Our target was the GTPase HflX from Bacillales, or possibly just one domain of it: MSREQAILVGCQLAGVDDERFRYSMEELASLVATANGEVVAELTQKREAPHPATYIGKGKTEELAAIVKQLEPDVVIFNSELSPSQARNLTKMLGEVKVIDRTQLILDIFARRARSKEGKLQVELAQLEYMLPRLSGQGEALSRLGGGIGTRGPGETKLETDRRHIRRRIDDIKAELVRIAEHRGRYRERRQKTKRFKWRSSAIQTPANQRFSIG

And our starting binder was this nanobody, numbered sequentially along its chain: QVQLQESGGGLVQAGGSLRLSCTTSGLISRIYELSWFRQAPGEEREFVGAILWDLPVTDYADSVKGRFTISRDNAKNTFYLQMNSLKTEDTAVYYCAAAAAGGRKNLGPTIYWGQGTQVTVSS

The site we will look at is mostly helical. One stretch of the target runs from R22 to T34, and another from T103 to A126, with a short loop at A114 to S116. At the outset, the nanobody could not be placed on the target with any confidence. All the structures and binding effects here were computed, and none has been tested by experiment.

We begin with L55D in the binder's CDR2 and A101Q in its CDR3. Predicted affinity decreased relative to the starting design. Both changes made nonpolar positions polar, but with neither design settling into a reliable pose, we had no contacts to explain the drop.

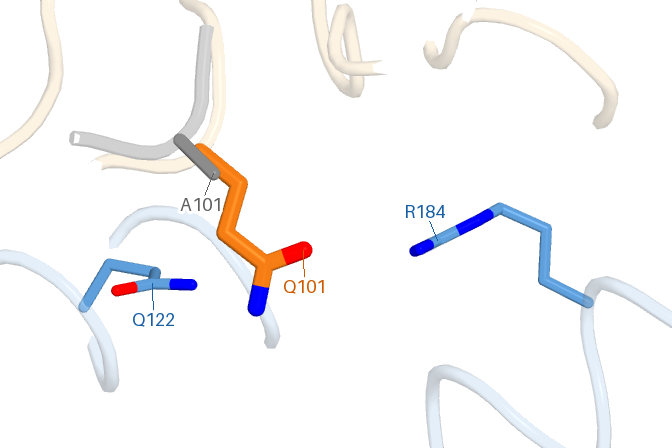
A101Q with target Q122 and R184, the old binder laid onto the new pose; in these close-ups, old side chains are gray, new ones orange and target residues blue. Here and below, any dashes link polar atoms that lie close in one sampled model; the text counts only contacts that most of the models share.

Round two brought L107A and P109E, both in CDR3. The predicted effect on binding was positive, and this became the current lead. Now there was a credible pose: the binder's E109 rested on target T34 and formed a salt bridge with target R113, while its A107 grazed target S30 and A33. The charge pair is an appealing explanation, though the changes came together.

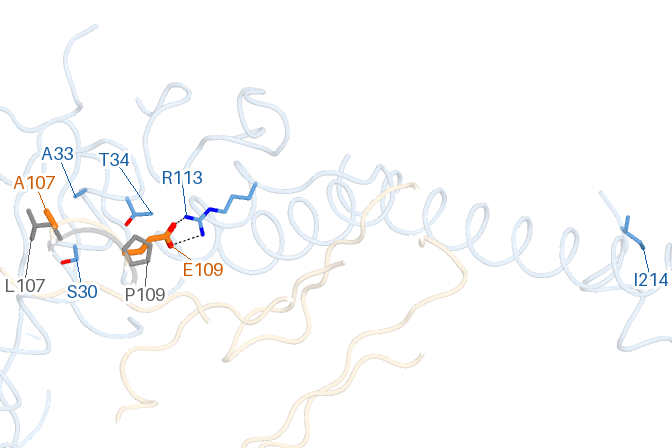
L107A and P109E, with target S30, A33, T34 and R113.

Next came A99K, also in CDR3. Versus the current lead, this was probably an equally good binder, and it was not kept. Alanine had made no steady contact, whereas lysine put a positive charge near target R113. The pose shifted, and the binder's E33 lost its salt bridge to that arginine, at surprisingly little apparent cost.

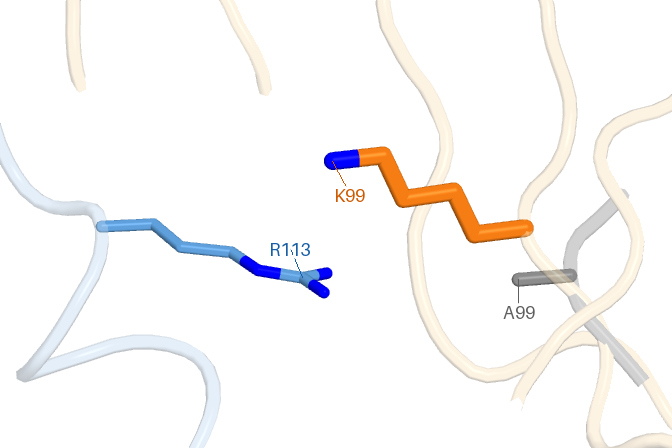
A99K beside target R113.

Then we had L55I and T58L in CDR2. Under this pair, predicted affinity went down sharply, and no dependable pose remained. The binder's L55 had packed against target L107, and its T58 had hydrogen-bonded to target Q122 through both backbone and side chain. Isoleucine branches closer to the backbone than leucine, and leucine is bulkier than threonine, so either could have spoiled the fit.

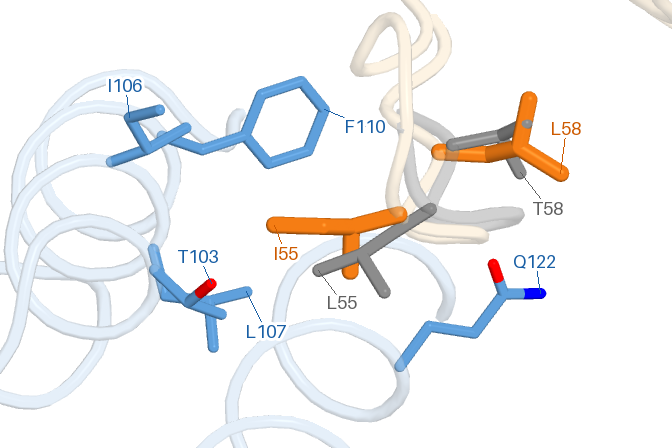
L55I and T58L laid onto the earlier pose, with target I106, L107, F110 and Q122.

Round five was E109D alone. It was likely detrimental to binding, and the model could no longer place the binder reliably. Glutamate had lain against target T34 while reaching target R113. Aspartate has the same charge but is one carbon shorter, which suggests that reach mattered here.

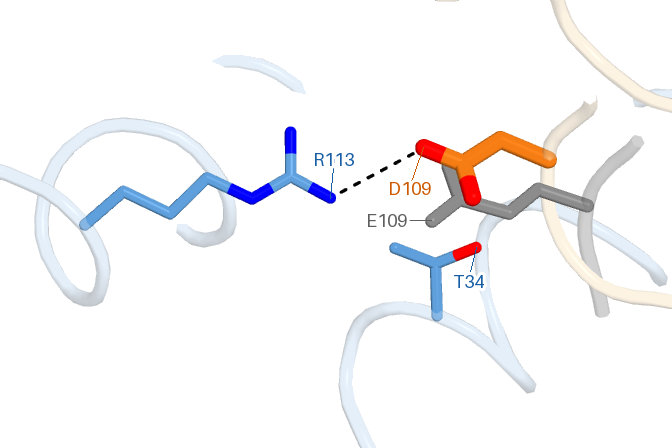
E109D, with target T34 and R113.

With L52F in CDR2 and R104N in CDR3, predicted affinity decreased greatly, and the pose became uncertain. The binder's L52 had sat against target I106 and F110, where an aromatic ring may have been too large. Its R104 had lain along target E26, though also near the like charge of target R22. We cannot separate the two effects.

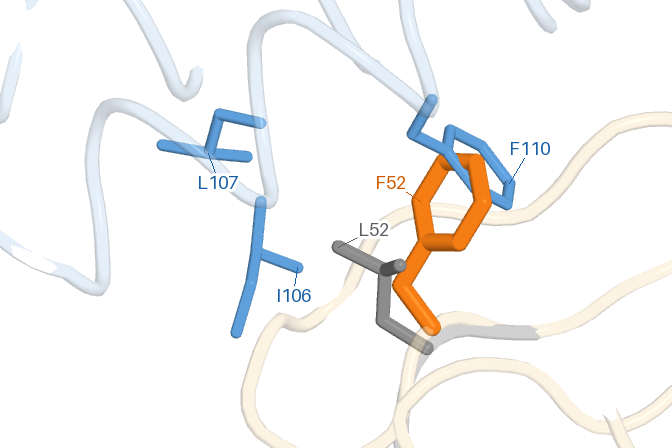
L52F laid onto the earlier pose, with target I106, L107 and F110.

Round seven returned to CDR3 with A107R. Its modelled effect was positive, and it became the current lead. Where alanine had only brushed target S30 and A33, arginine packed against A29, S30 and A33 in a shifted pose. Notice that no salt bridge was involved. Presumably the long side chain helped by lying across these small helix residues.

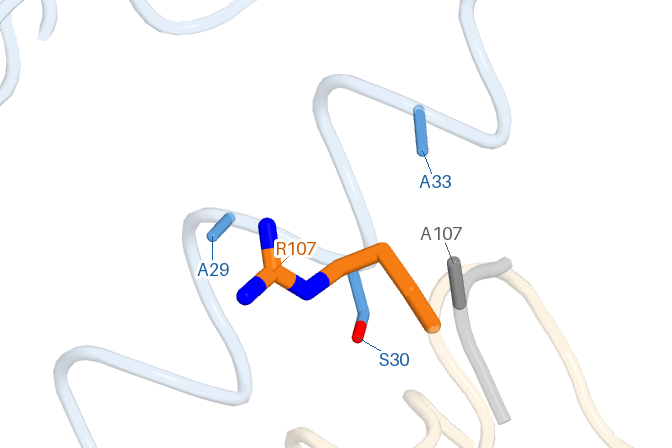
A107R, with target A29, S30 and A33.

Next were A101H and G108R in CDR3. Against the current lead, this variant was probably the weaker binder. Histidine kept alanine's packing on target E27 and L31 and added hydrogen bonds to the E27 backbone and target R102. The binder's R108 engaged target A33 and N36, but glycine's backbone hydrogen bond to target S30 passed to the binder's R107.

As the pose moved, the binder also lost packing between its R30 and target E27, its D59 and target R115, and its R107 and target A29. The new bonds apparently did not pay for that rearrangement.

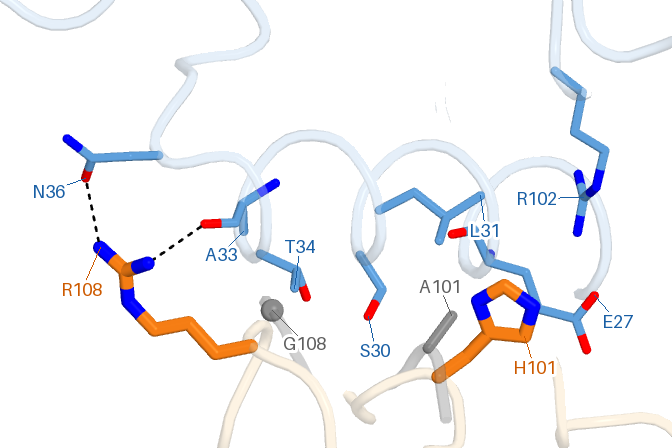
A101H and G108R, with target E27, S30, L31, A33, N36 and R102.

Under V57A in CDR2 and N106L in CDR3, computed affinity went down. Valine had touched target F110, Q122 and V123, while alanine reached only F110. Leucine lost asparagine's light touch on target S30, and the shifted pose took the binder's R107 off its helix patch. Lost packing in either loop could account for the result.

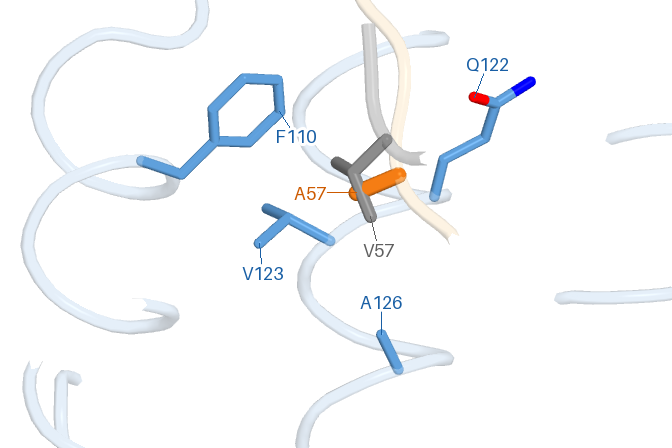
V57A, with target F110, Q122, V123 and A126.

Round ten tried N106R by itself. It was likely neutral for binding, so the current lead stayed. The pose shifted, and arginine found no steady partner in place of the faint contact with target S30. That contact, it seems, was worth little.

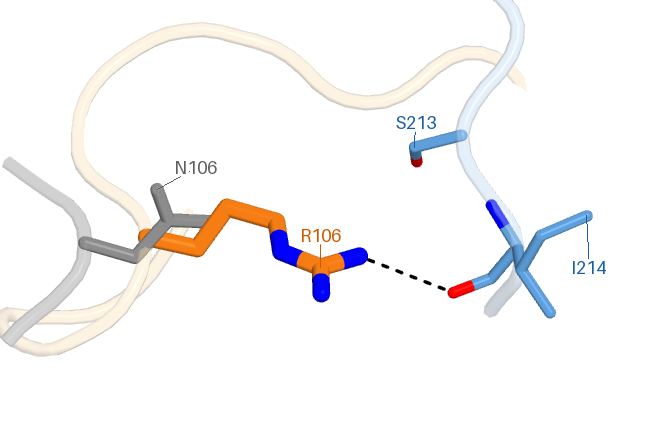
N106R, with target S213 and I214.

Then came E33V in CDR1, together with L52F. Expected affinity decreased steeply, leaving no trustworthy pose. The binder's E33 had packed on target F110 and paired with target R113, and valine cannot make that charge pair. Phenylalanine again replaced the leucine facing target I106 and F110, so both changes disturbed the same neighborhood.

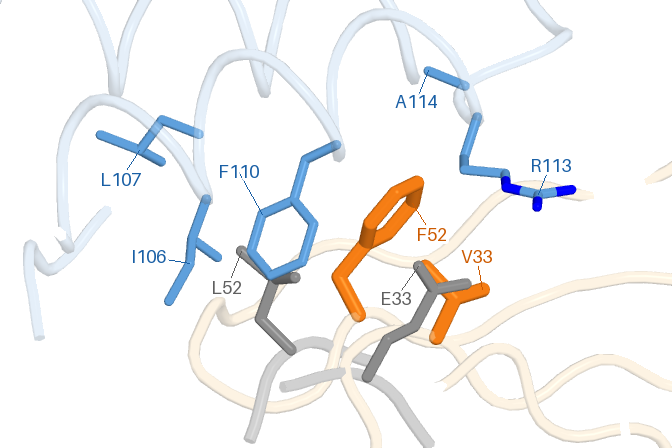
E33V and L52F, with target I106, L107, F110, R113 and A114.

Round twelve combined D59S in CDR2 with G108D in CDR3. The predicted effect was negative. Aspartate 59 had fitted against the target loop, hydrogen-bonding to the backbone of R115 and S116 and to the S116 side chain. Serine kept only the packing on target F110.

Meanwhile, the binder's D108 merely skimmed target S30, and its E109 came away from target T34. New hydrogen bonds from the binder's Y32 to target R113, and from its R107 to target S30, evidently did not compensate.

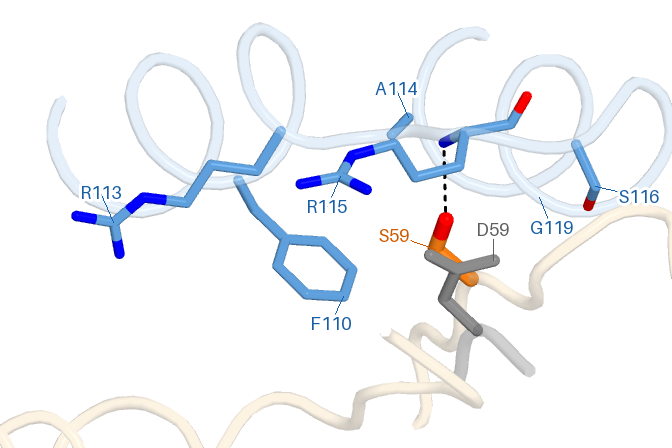
D59S, with target F110, A114, R115 and S116.

Next, G108I was tried alone. Versus the current lead, it was probably the weaker binder. Isoleucine made no steady contact, and the backbone bond to target S30 again passed to the binder's R107, which lost its packing on target A29, S30 and A33. Positive, negative and hydrophobic replacements had now all displaced that bond, suggesting that the loop relied on glycine's small size or flexibility.

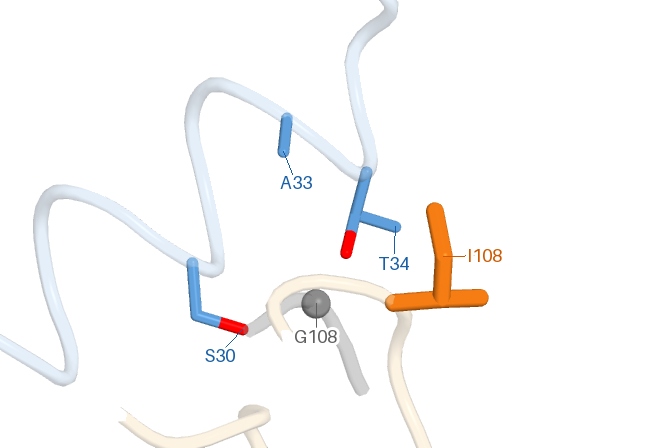
G108I, with target S30, A33 and T34.

Round fourteen paired A99K with T110V in CDR3. Under these changes, predicted affinity went up, and both were carried into the current lead. Lysine replaced a glancing contact with target R113 by a nearby like charge, and the binder's E33 again lost its salt bridge as the pose shifted. Neither threonine nor valine at 110 steadily touched the target.

So the contacts do not explain this gain. A99K had been neutral before, but on a different background, so we cannot simply credit the valine.

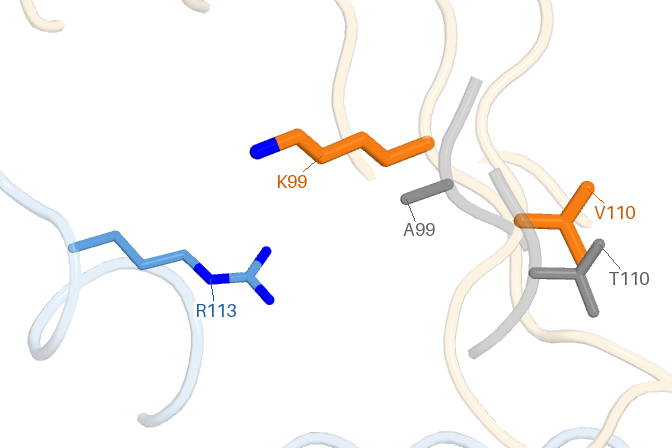
A99K and T110V, with target R113.

Then we had T58A in CDR2 and K105R in CDR3. Together they were likely neutral, and they were not retained. In a shifted pose, alanine kept the backbone hydrogen bond to target Q122 and gave up the side-chain one, while position 105 had no steady partner either way. The threonine hydroxyl looked dispensable.

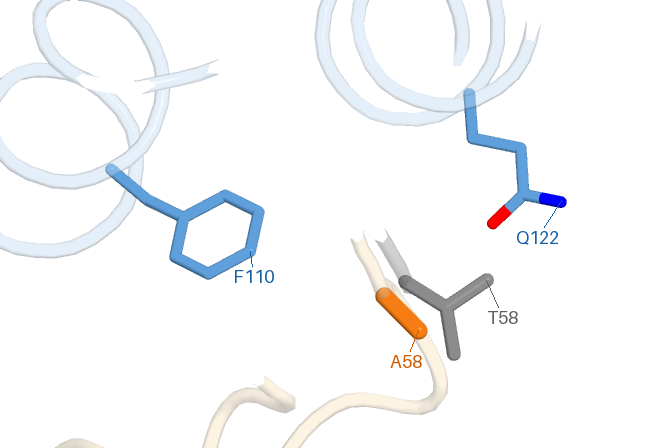
T58A, with target F110 and Q122.

With L52F and L55E in CDR2, modelled affinity decreased drastically, and the binder had no convincing pose. These leucines had covered target I106, F110 and L107, a nonpolar patch where a charge would be poorly accommodated. Every variant carrying L52F had now lost its pose, which casts suspicion on the ring, although it was never tested alone.

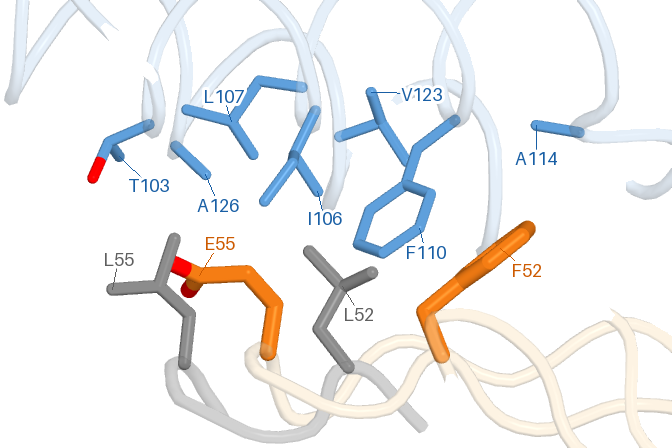
L52F and L55E, with target T103, I106, L107 and F110.

Round seventeen brought R30F in CDR1 and E109L in CDR3. The computed effect was strongly negative. Phenylalanine packed on target Y23, S24 and E27, but gave up arginine's salt bridge to E27. Leucine hardly reached target T34 and could not pair with target R113. The pose shifted and the binder's R104 gained packing on target E26, yet the added packing seemed a poor trade for the charge pairs.

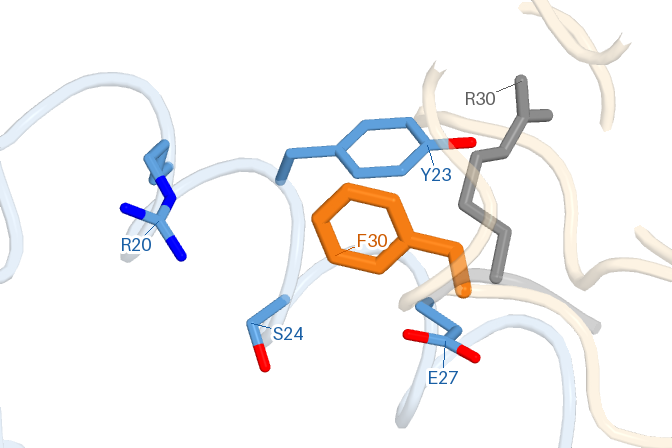
R30F, with target Y23, S24 and E27.

Next came W53R and T58A, both in CDR2. Against the current lead, this variant was probably the stronger binder, and both changes were kept. Neither tryptophan nor arginine at 53 made steady contact, and alanine again preserved only the backbone bond to target Q122. The pose shifted, however, and the binder's L55 gained packing on target T103. The benefit may therefore have come indirectly, from how the loop sat.

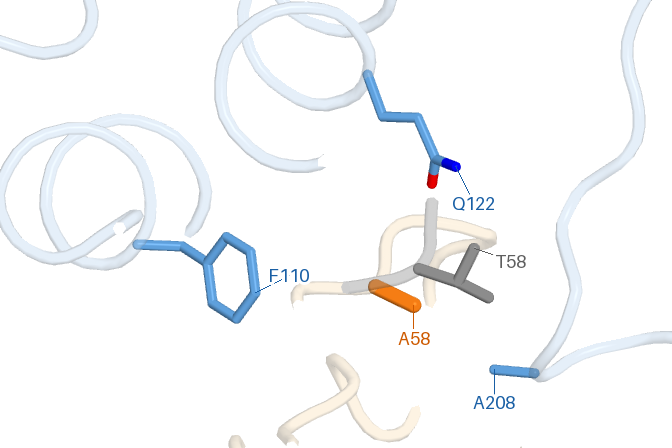
T58A, with target F110, Q122 and A208.

That gave us the best design overall, with a confidently modelled interface and far better predicted binding than the start. It carried W53R, T58A, A99K, L107R, P109E and T110V: QVQLQESGGGLVQAGGSLRLSCTTSGLISRIYELSWFRQAPGEEREFVGAILRDLPVADYADSVKGRFTISRDNAKNTFYLQMNSLKTEDTAVYYCAAKAAGGRKNRGEVIYWGQGTQVTVSS

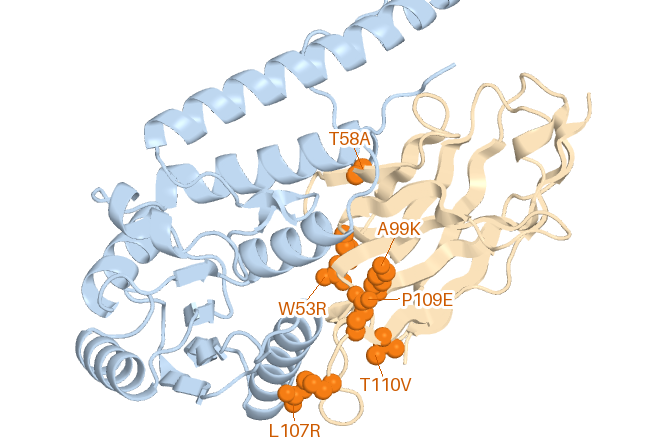
The whole final complex, with the target pale blue, the binder pale orange and side chains that differ from the start as orange spheres.

So what does this target want? The predictions favor aliphatic side chains on the helical surface around its F110: leucines at binder positions 52 and 55 for target T103, I106, L107 and F110, and valine at 57 for target F110, Q122 and V123. Beside them, they favor an aspartate at 59 to hydrogen-bond with the target loop, and a small residue at 58 whose backbone meets target Q122.

Along the other helix, they favor a long arginine at binder position 107 over target A29, S30 and A33, glycine at 108 against target S30, and glutamate at 109 reaching target R113. The binder's R30 supplies a salt bridge to target E27, and its E33 packs on target F110.

As for what to avoid, the clearest predicted penalties came from shortening the acid at binder position 109 or replacing the glycine at 108. With less certainty, because those changes came in pairs, the predictions also argue against a ring at 52, replacing the leucine at 55, trimming 57 or 59, and trading salt bridges for hydrophobic packing.